User: What is the target, and where does the binder sit on it?

Model: The target is the copper chaperone CopZ from Hydrotalea, possibly just one domain of it. The binder, a nanobody, sits mainly against its beta strands, with some loop and helix residues completing the site. The structures and outcomes here are computed predictions, with no binding measurements behind them.

User: Here are the sequences, numbered sequentially along each chain rather than by an antibody scheme.

Target: MLTSFDTRVQNIKCSGCVNTIEKNIGAMPGVQHVSVSQATGMVSITGVGLNPKELKEKLAALGYPPEEENNLFKKLKTSIQCAFKQ

Starting nanobody: EVQLLESGGGEVQPGGSLRLSCAASGFTFSSYNMHWYRQAPGKQREWVSTINEDGNPNYASSVKGRFTISRDNAKNTLYLQMSSLRAEDTAVYYCAKIERYGGDYLSPLYWGQGTLVTVKP

Modelled complex:
């Protein structure tokens, strides 16, 4: 059954950030599609058999924690990573 | 209540074009990512395209370069411009959105009733 997990993250500063999220999340089991809004920070993940905990943990590990878990340290880390990965 | 109403389907020859529309109501259209899916007879429903709230589109590899998704937030309308149509594009096309954002849980998709596209050989 198709479902969606949508969460707002902070620290999406450039198109390289969007590509990183799409590639890494899109490779996870069951994910059919990932859409990222740079303007709002919305990450939309659609698929079958999705695990919200694993998805959130992966986003946080990439430096894009969901908004409720975001803090200053993670925001600074994400900005540095995005710049490197361009 | 949420309503998604697709239109614009019909019969077309291979290589032809169609423009699908999805009239949306009952929610803040501009705040939602909007999707097109399709279902061919006897097959599973498959993702075609998504346009996020800022207008950034994504496409399945099978339609990239031939289909263009767009939205008009002033008219609460989602579009799919289909070009270079092939027999394998024959399907019922559905617009969709997430039923509910937020929380630490999965949300079902809300589906329109669909519009039939037939590409005759």

What happens on changing the binder's leucine 106 to valine and serine 107 to aspartate, both in CDR3?

Model: This step is predicted to be severely damaging. Leu106 rests against the target's Thr3, Phe5, Leu50 and Pro52, while Ser107 forms a backbone-to-backbone hydrogen bond with target Ser4. The variant has no reliable placement, and this step alone cannot separate the two edits.

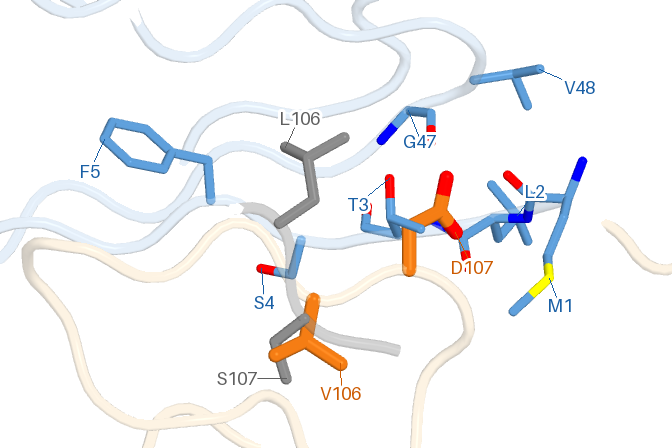
Leucine 106 to valine and serine 107 to aspartate, overlaid on the earlier pose near target Thr3, Ser4 and Phe5, with old side chains gray, new ones orange and target residues blue. In every panel, a dashed line is a polar contact in that particular model; the discussion ignores those that don't recur across predictions.

User: What about leucine 106 to histidine?

Model: Computed binding goes down sharply from the start, and the binder's position becomes uncertain. A polar ring probably suits the greasy patch of target Phe5, Leu50 and Pro52 much less than leucine does.

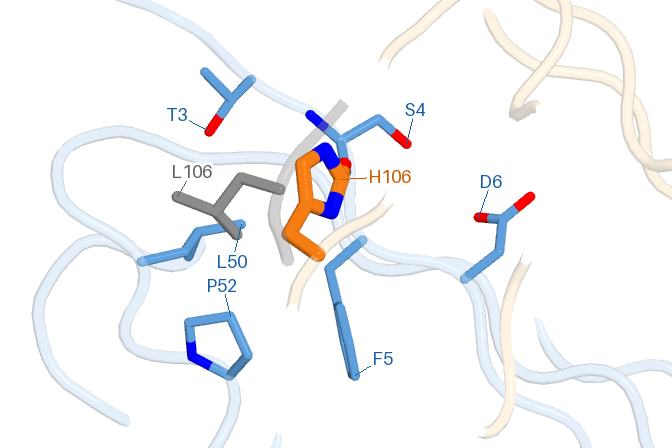
Leucine 106 to histidine, beside target Phe5, Leu50 and Pro52.

User: And leucine 106 to valine by itself?

Model: It is predicted to be tolerated, with no real gain, so the starting design stays. Valine loses target Phe5 but keeps Thr3, Leu50 and Pro52, suggesting that a smaller hydrophobic side chain suffices. That implicates Asp107, alone or in combination, in the earlier loss.

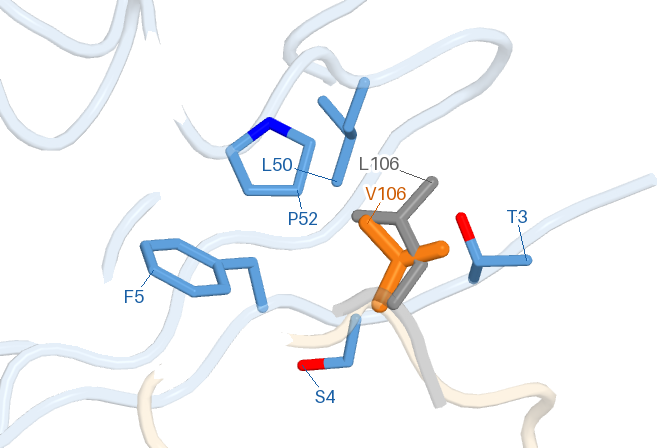
Leucine 106 to valine, with target Thr3, Phe5, Leu50 and Pro52.

User: Further along CDR3, how do proline 108 to arginine and leucine 109 to valine fare?

Model: They are expected to reduce affinity greatly. Pro108 only grazes target Leu2, and Leu109 lightly brushes Leu2, Ser4 and Thr46, yet the variant cannot be placed with confidence. Such faint contacts explain little; perhaps the original residues support the loop's shape.

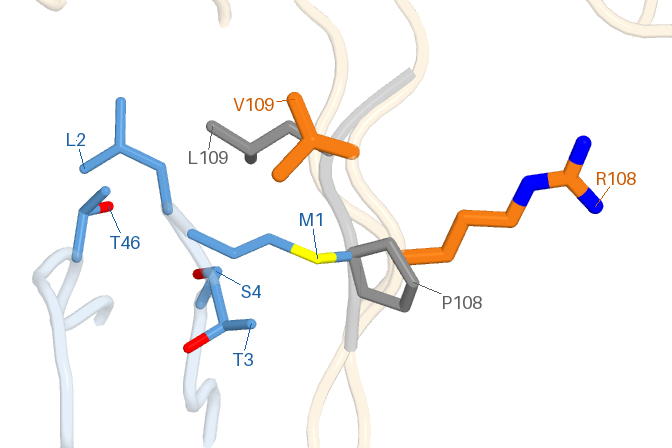
Proline 108 to arginine and leucine 109 to valine, overlaid on the earlier pose near target Leu2, Ser4 and Thr46.

User: Suppose we change glutamate 53 to arginine in CDR2, along with leucine 106 to isoleucine?

Model: That pair is inferior to the start by the score. Glu53 hydrogen-bonds to target Ser37 and Thr40, and Leu106 covers the hydrophobic patch, but no dependable arrangement emerges for their replacements. Charge reversal is the more drastic change, though neither edit is isolated.

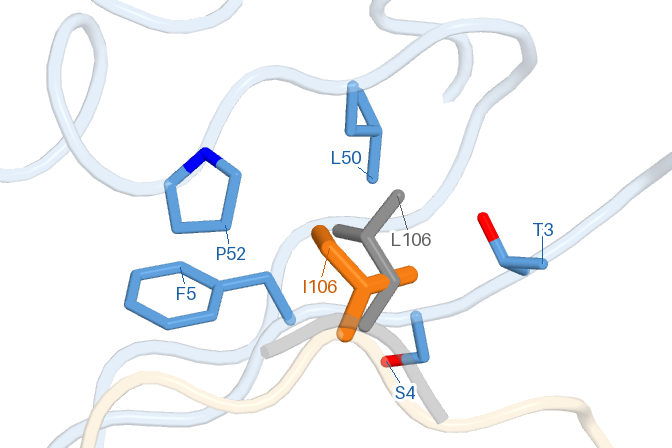
Leucine 106 to isoleucine, near target Phe5, Leu50 and Pro52.

User: What of asparagine 33 to aspartate in CDR1, with glutamate 53 to isoleucine?

Model: Computed binding is about level, and neither edit is kept. Binder position 33 switches its hydrogen bond from target Ser44 to Ser35. Ile53 merely skims Ser37 and Thr40, while the binder's Asp54 gains a hydrogen bond to the backbone of target Gln38. Gains and losses may cancel.

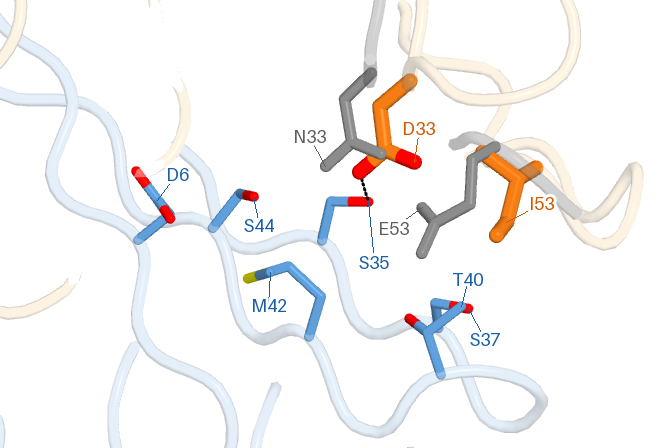
Asparagine 33 to aspartate and glutamate 53 to isoleucine, with target Ser35, Ser37, Thr40 and Ser44.

User: And asparagine 58 to serine, in CDR2?

Model: The edit is predicted to be neutral and is not carried forward. Asn58 leans on target His33, whereas serine hydrogen-bonds to it. The binder's Thr50 loses its own bond to that histidine, so one bond seems simply to replace another.

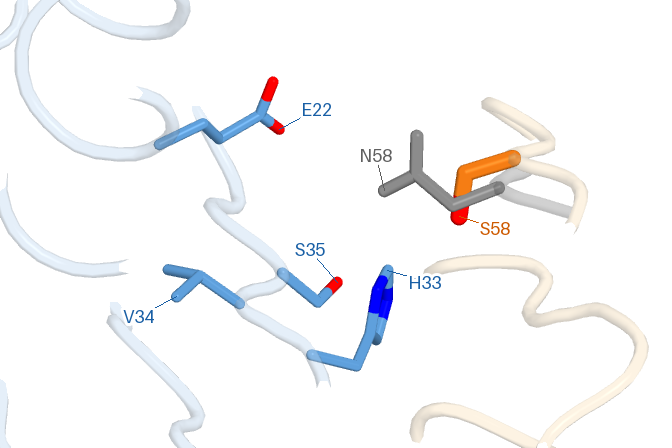
Asparagine 58 to serine, beside target His33.

User: How about glutamate 53 to leucine, with glycine 102 to leucine in CDR3?

Model: This step is predicted to be advantageous, and both edits enter the best design so far. Leu53 gives up glutamate's hydrogen bonds and only brushes target Thr40. Gly102 grazes target Asp6, while Leu102 has no lasting partner. The binder's Asp54 again gains the bond to Gln38, but that also appears with Ile53 without a net benefit, so the contacts leave the improvement unexplained.

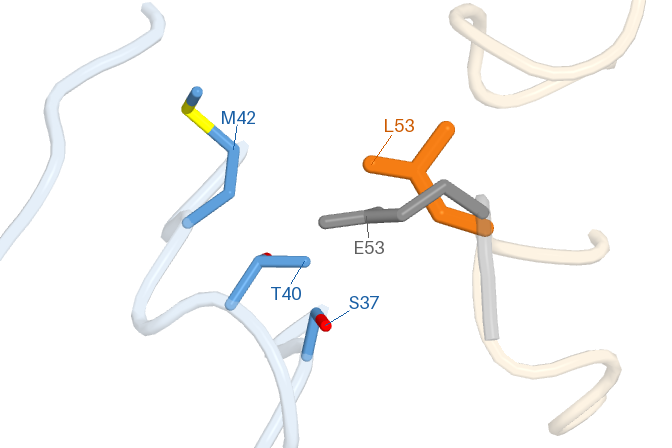
Glutamate 53 to leucine, near target Ser37, Thr40 and Met42.

User: On that design, what does aspartate 54 to tyrosine do?

Model: It is predicted to destabilize the complex severely. Asp54 nestles against target Ser37 and hydrogen-bonds to both it and the Gln38 backbone. With tyrosine, no convincing pose remains, plausibly because a bulky ring cannot reproduce the small carboxylate's bonds.

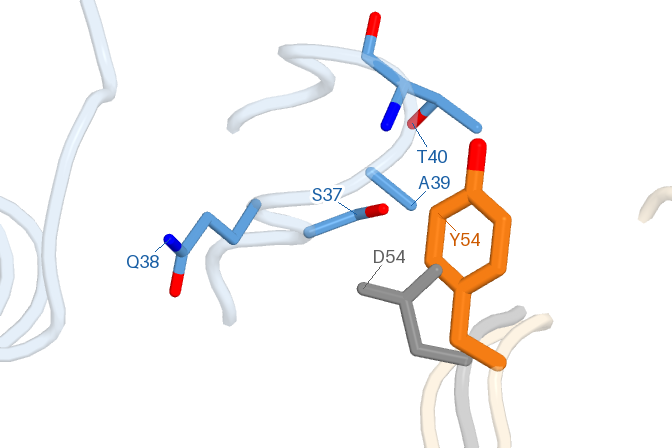
Aspartate 54 to tyrosine, overlaid on the earlier pose near target Ser37 and Gln38.

User: And aspartate 54 to glycine, with tyrosine 105 to aspartate in CDR3?

Model: Computed binding goes down, and the placement is again uncertain. Glycine removes the hydrogen-bonding side chain of Asp54, while Tyr105 has only glancing contact with target Ser4 and Phe5. A need for Asp54 would fit both substitutions there, although the new charge at 105 may contribute.

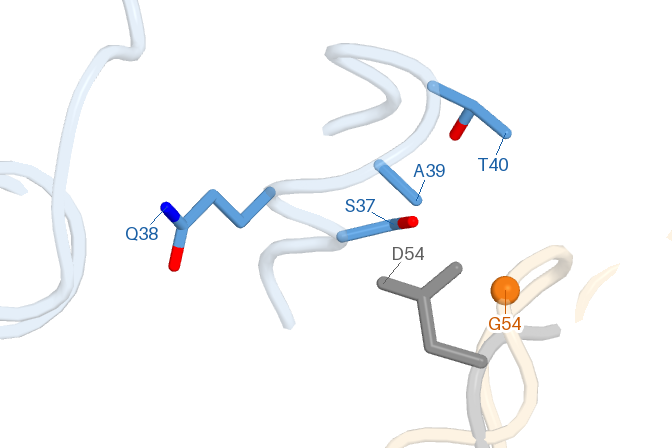
Aspartate 54 to glycine, beside target Ser37 and Gln38.

User: What happens with glycine 103 to leucine, in CDR3?

Model: This edit is expected to enhance affinity and joins the best design so far. Glycine hardly reaches target Phe5 and Asp6, whereas leucine lies against Asp6 and Met42. The binder's neighboring Asp104 loses its salt bridge to target Lys56 but gains a backbone-to-backbone hydrogen bond with Asp6 and a hydrogen bond to Thr7. Added packing and closer pairing with the strand appear to outweigh the lost charge pair.

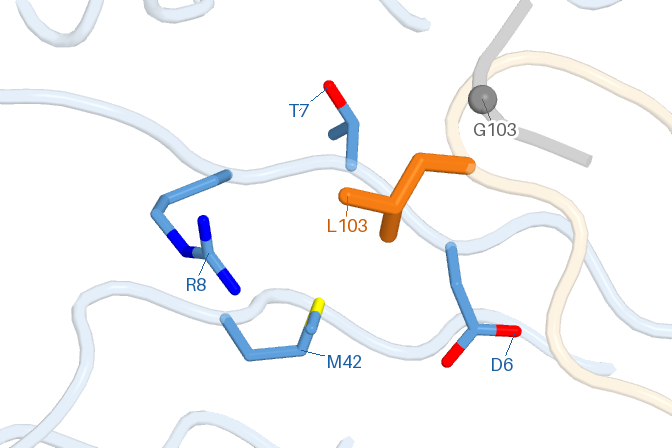
Glycine 103 to leucine, with target Asp6, Thr7 and Met42.

User: What about isoleucine 98 to proline and leucine 106 to valine, in the same loop?

Model: Together they are predicted to be damaging. Pro98 retains isoleucine's contact with target Ser4, and Val106 trades Leu50 for Thr3. The binder's framework residues Tyr37 and Trp47 pick up target Gln32, but its Asn52 loses a hydrogen bond to the Val36 backbone. Since valine alone is tolerated in the starting design, proline's constrained backbone is the likelier cause.

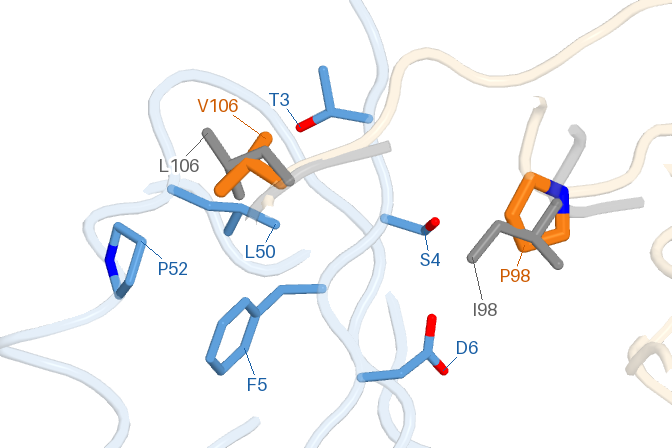
Isoleucine 98 to proline and leucine 106 to valine, near target Thr3, Ser4, Phe5 and Leu50.

User: And serine 107 to valine?

Model: Computed binding goes up, so Val107 becomes part of the best design so far. Both residues make the same backbone hydrogen bond with target Ser4, and no new contact accounts for the gain. Valine favors an extended strand and may steady that pairing, which would also fit the poor result with aspartate, a weak strand former.

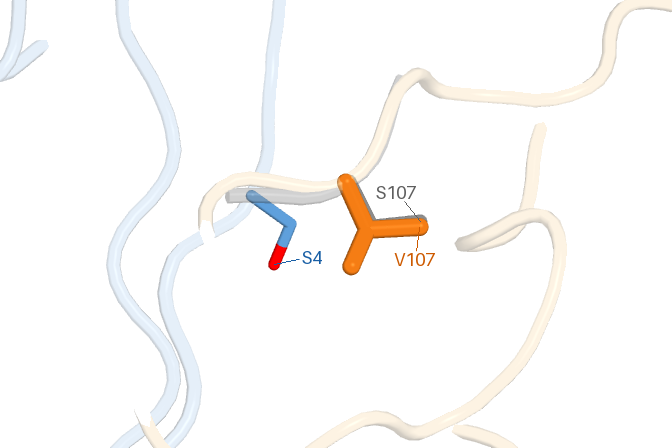
Serine 107 to valine, beside target Ser4.

User: How do leucine 103 to asparagine and tyrosine 105 to valine compare with that?

Model: They are inferior by the score. Asn103 loses target Met42 and scarcely reaches Asp6, while Val105 stays as peripheral as tyrosine. Elsewhere, the binder's Asp104 regains contact with target Lys56, and its Asn58 slips off His33. Losing leucine's packing is a plausible cause, though the edits are not separated.

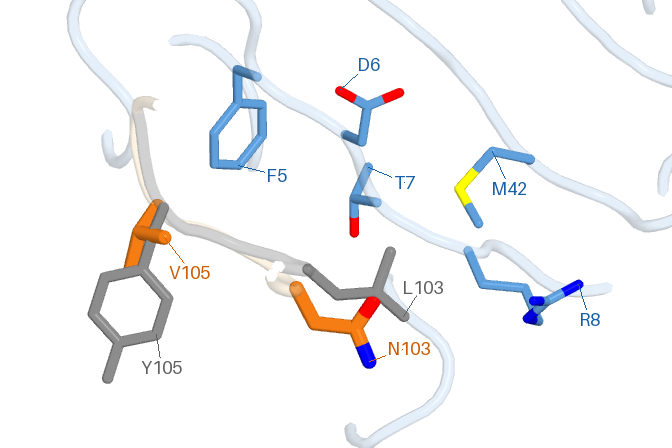
Leucine 103 to asparagine and tyrosine 105 to valine, with target Phe5, Asp6 and Met42.

User: What does leucine 106 to valine do alone in this background?

Model: It is predicted to be tolerated, with little change, so leucine stays. Valine keeps target Phe5 and Pro52 and exchanges Leu50 for Thr3, which the binder's Leu109 now also contacts. This strengthens the suspicion about Pro98 in the earlier pair.

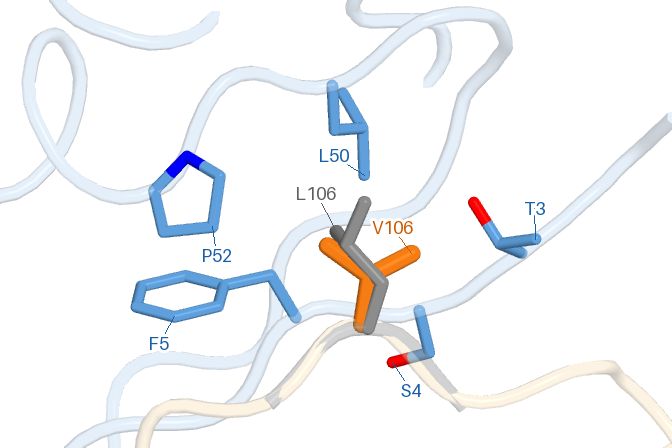
Leucine 106 to valine, near target Thr3, Phe5, Leu50 and Pro52.

User: And tyrosine 101 to lysine, also in CDR3?

Model: Expected affinity is essentially unchanged, and tyrosine is retained. Its ring rests on target Asp6, while lysine finds no steady partner despite being opposite in charge to that aspartate. The ring's contact therefore seems dispensable.

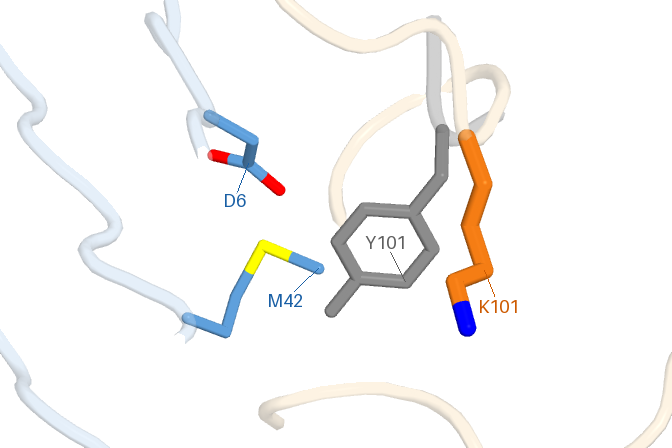
Tyrosine 101 to lysine, with target Asp6 and Met42.

User: Which design is best overall?

Model: It combines glutamate 53 to leucine, glycine 102 to leucine, glycine 103 to leucine and serine 107 to valine. It is far superior to the start by the score, although confidence in its predicted interface is only moderate.

Final nanobody: EVQLLESGGGEVQPGGSLRLSCAASGFTFSSYNMHWYRQAPGKQREWVSTINLDGNPNYASSVKGRFTISRDNAKNTLYLQMSSLRAEDTAVYYCAKIERYLLDYLVPLYWGQGTLVTVKP

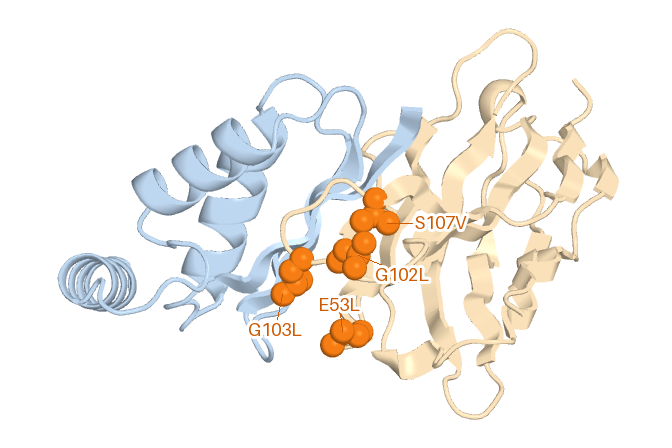
The whole final complex, with the target pale blue, the binder pale orange and side chains that differ from the start as orange spheres.

User: What does this target want from a binder?

Model: The predictions favor a CDR3 that runs along the target's strand, pairing the backbones of Asp104 and Val107 with target Asp6 and Ser4. They prefer a strand-forming side chain at 107, leucine at 103 against target Asp6 and Met42, and leucine or valine at 106 on the patch around Phe5 and Pro52. Leucines at 53 and 102 are favored as a pair, for unclear reasons.

Elsewhere in the modelled interface, the binder's small polar Asp54, Asn52 and Asn33 hydrogen-bond to target Ser37, the Val36 backbone and Ser44, respectively. Framework aromatics, untested by these edits, cover target Leu2 and His33, while binder positions 58 and 101 allow some variation.

The predictions argue most directly against histidine at 106 and tyrosine at 54. Aspartate at 107 and proline at 98 are probable liabilities. Paired edits also suggest caution with arginine at 53, glycine at 54, asparagine at 103, and replacing Pro108 and Leu109 together.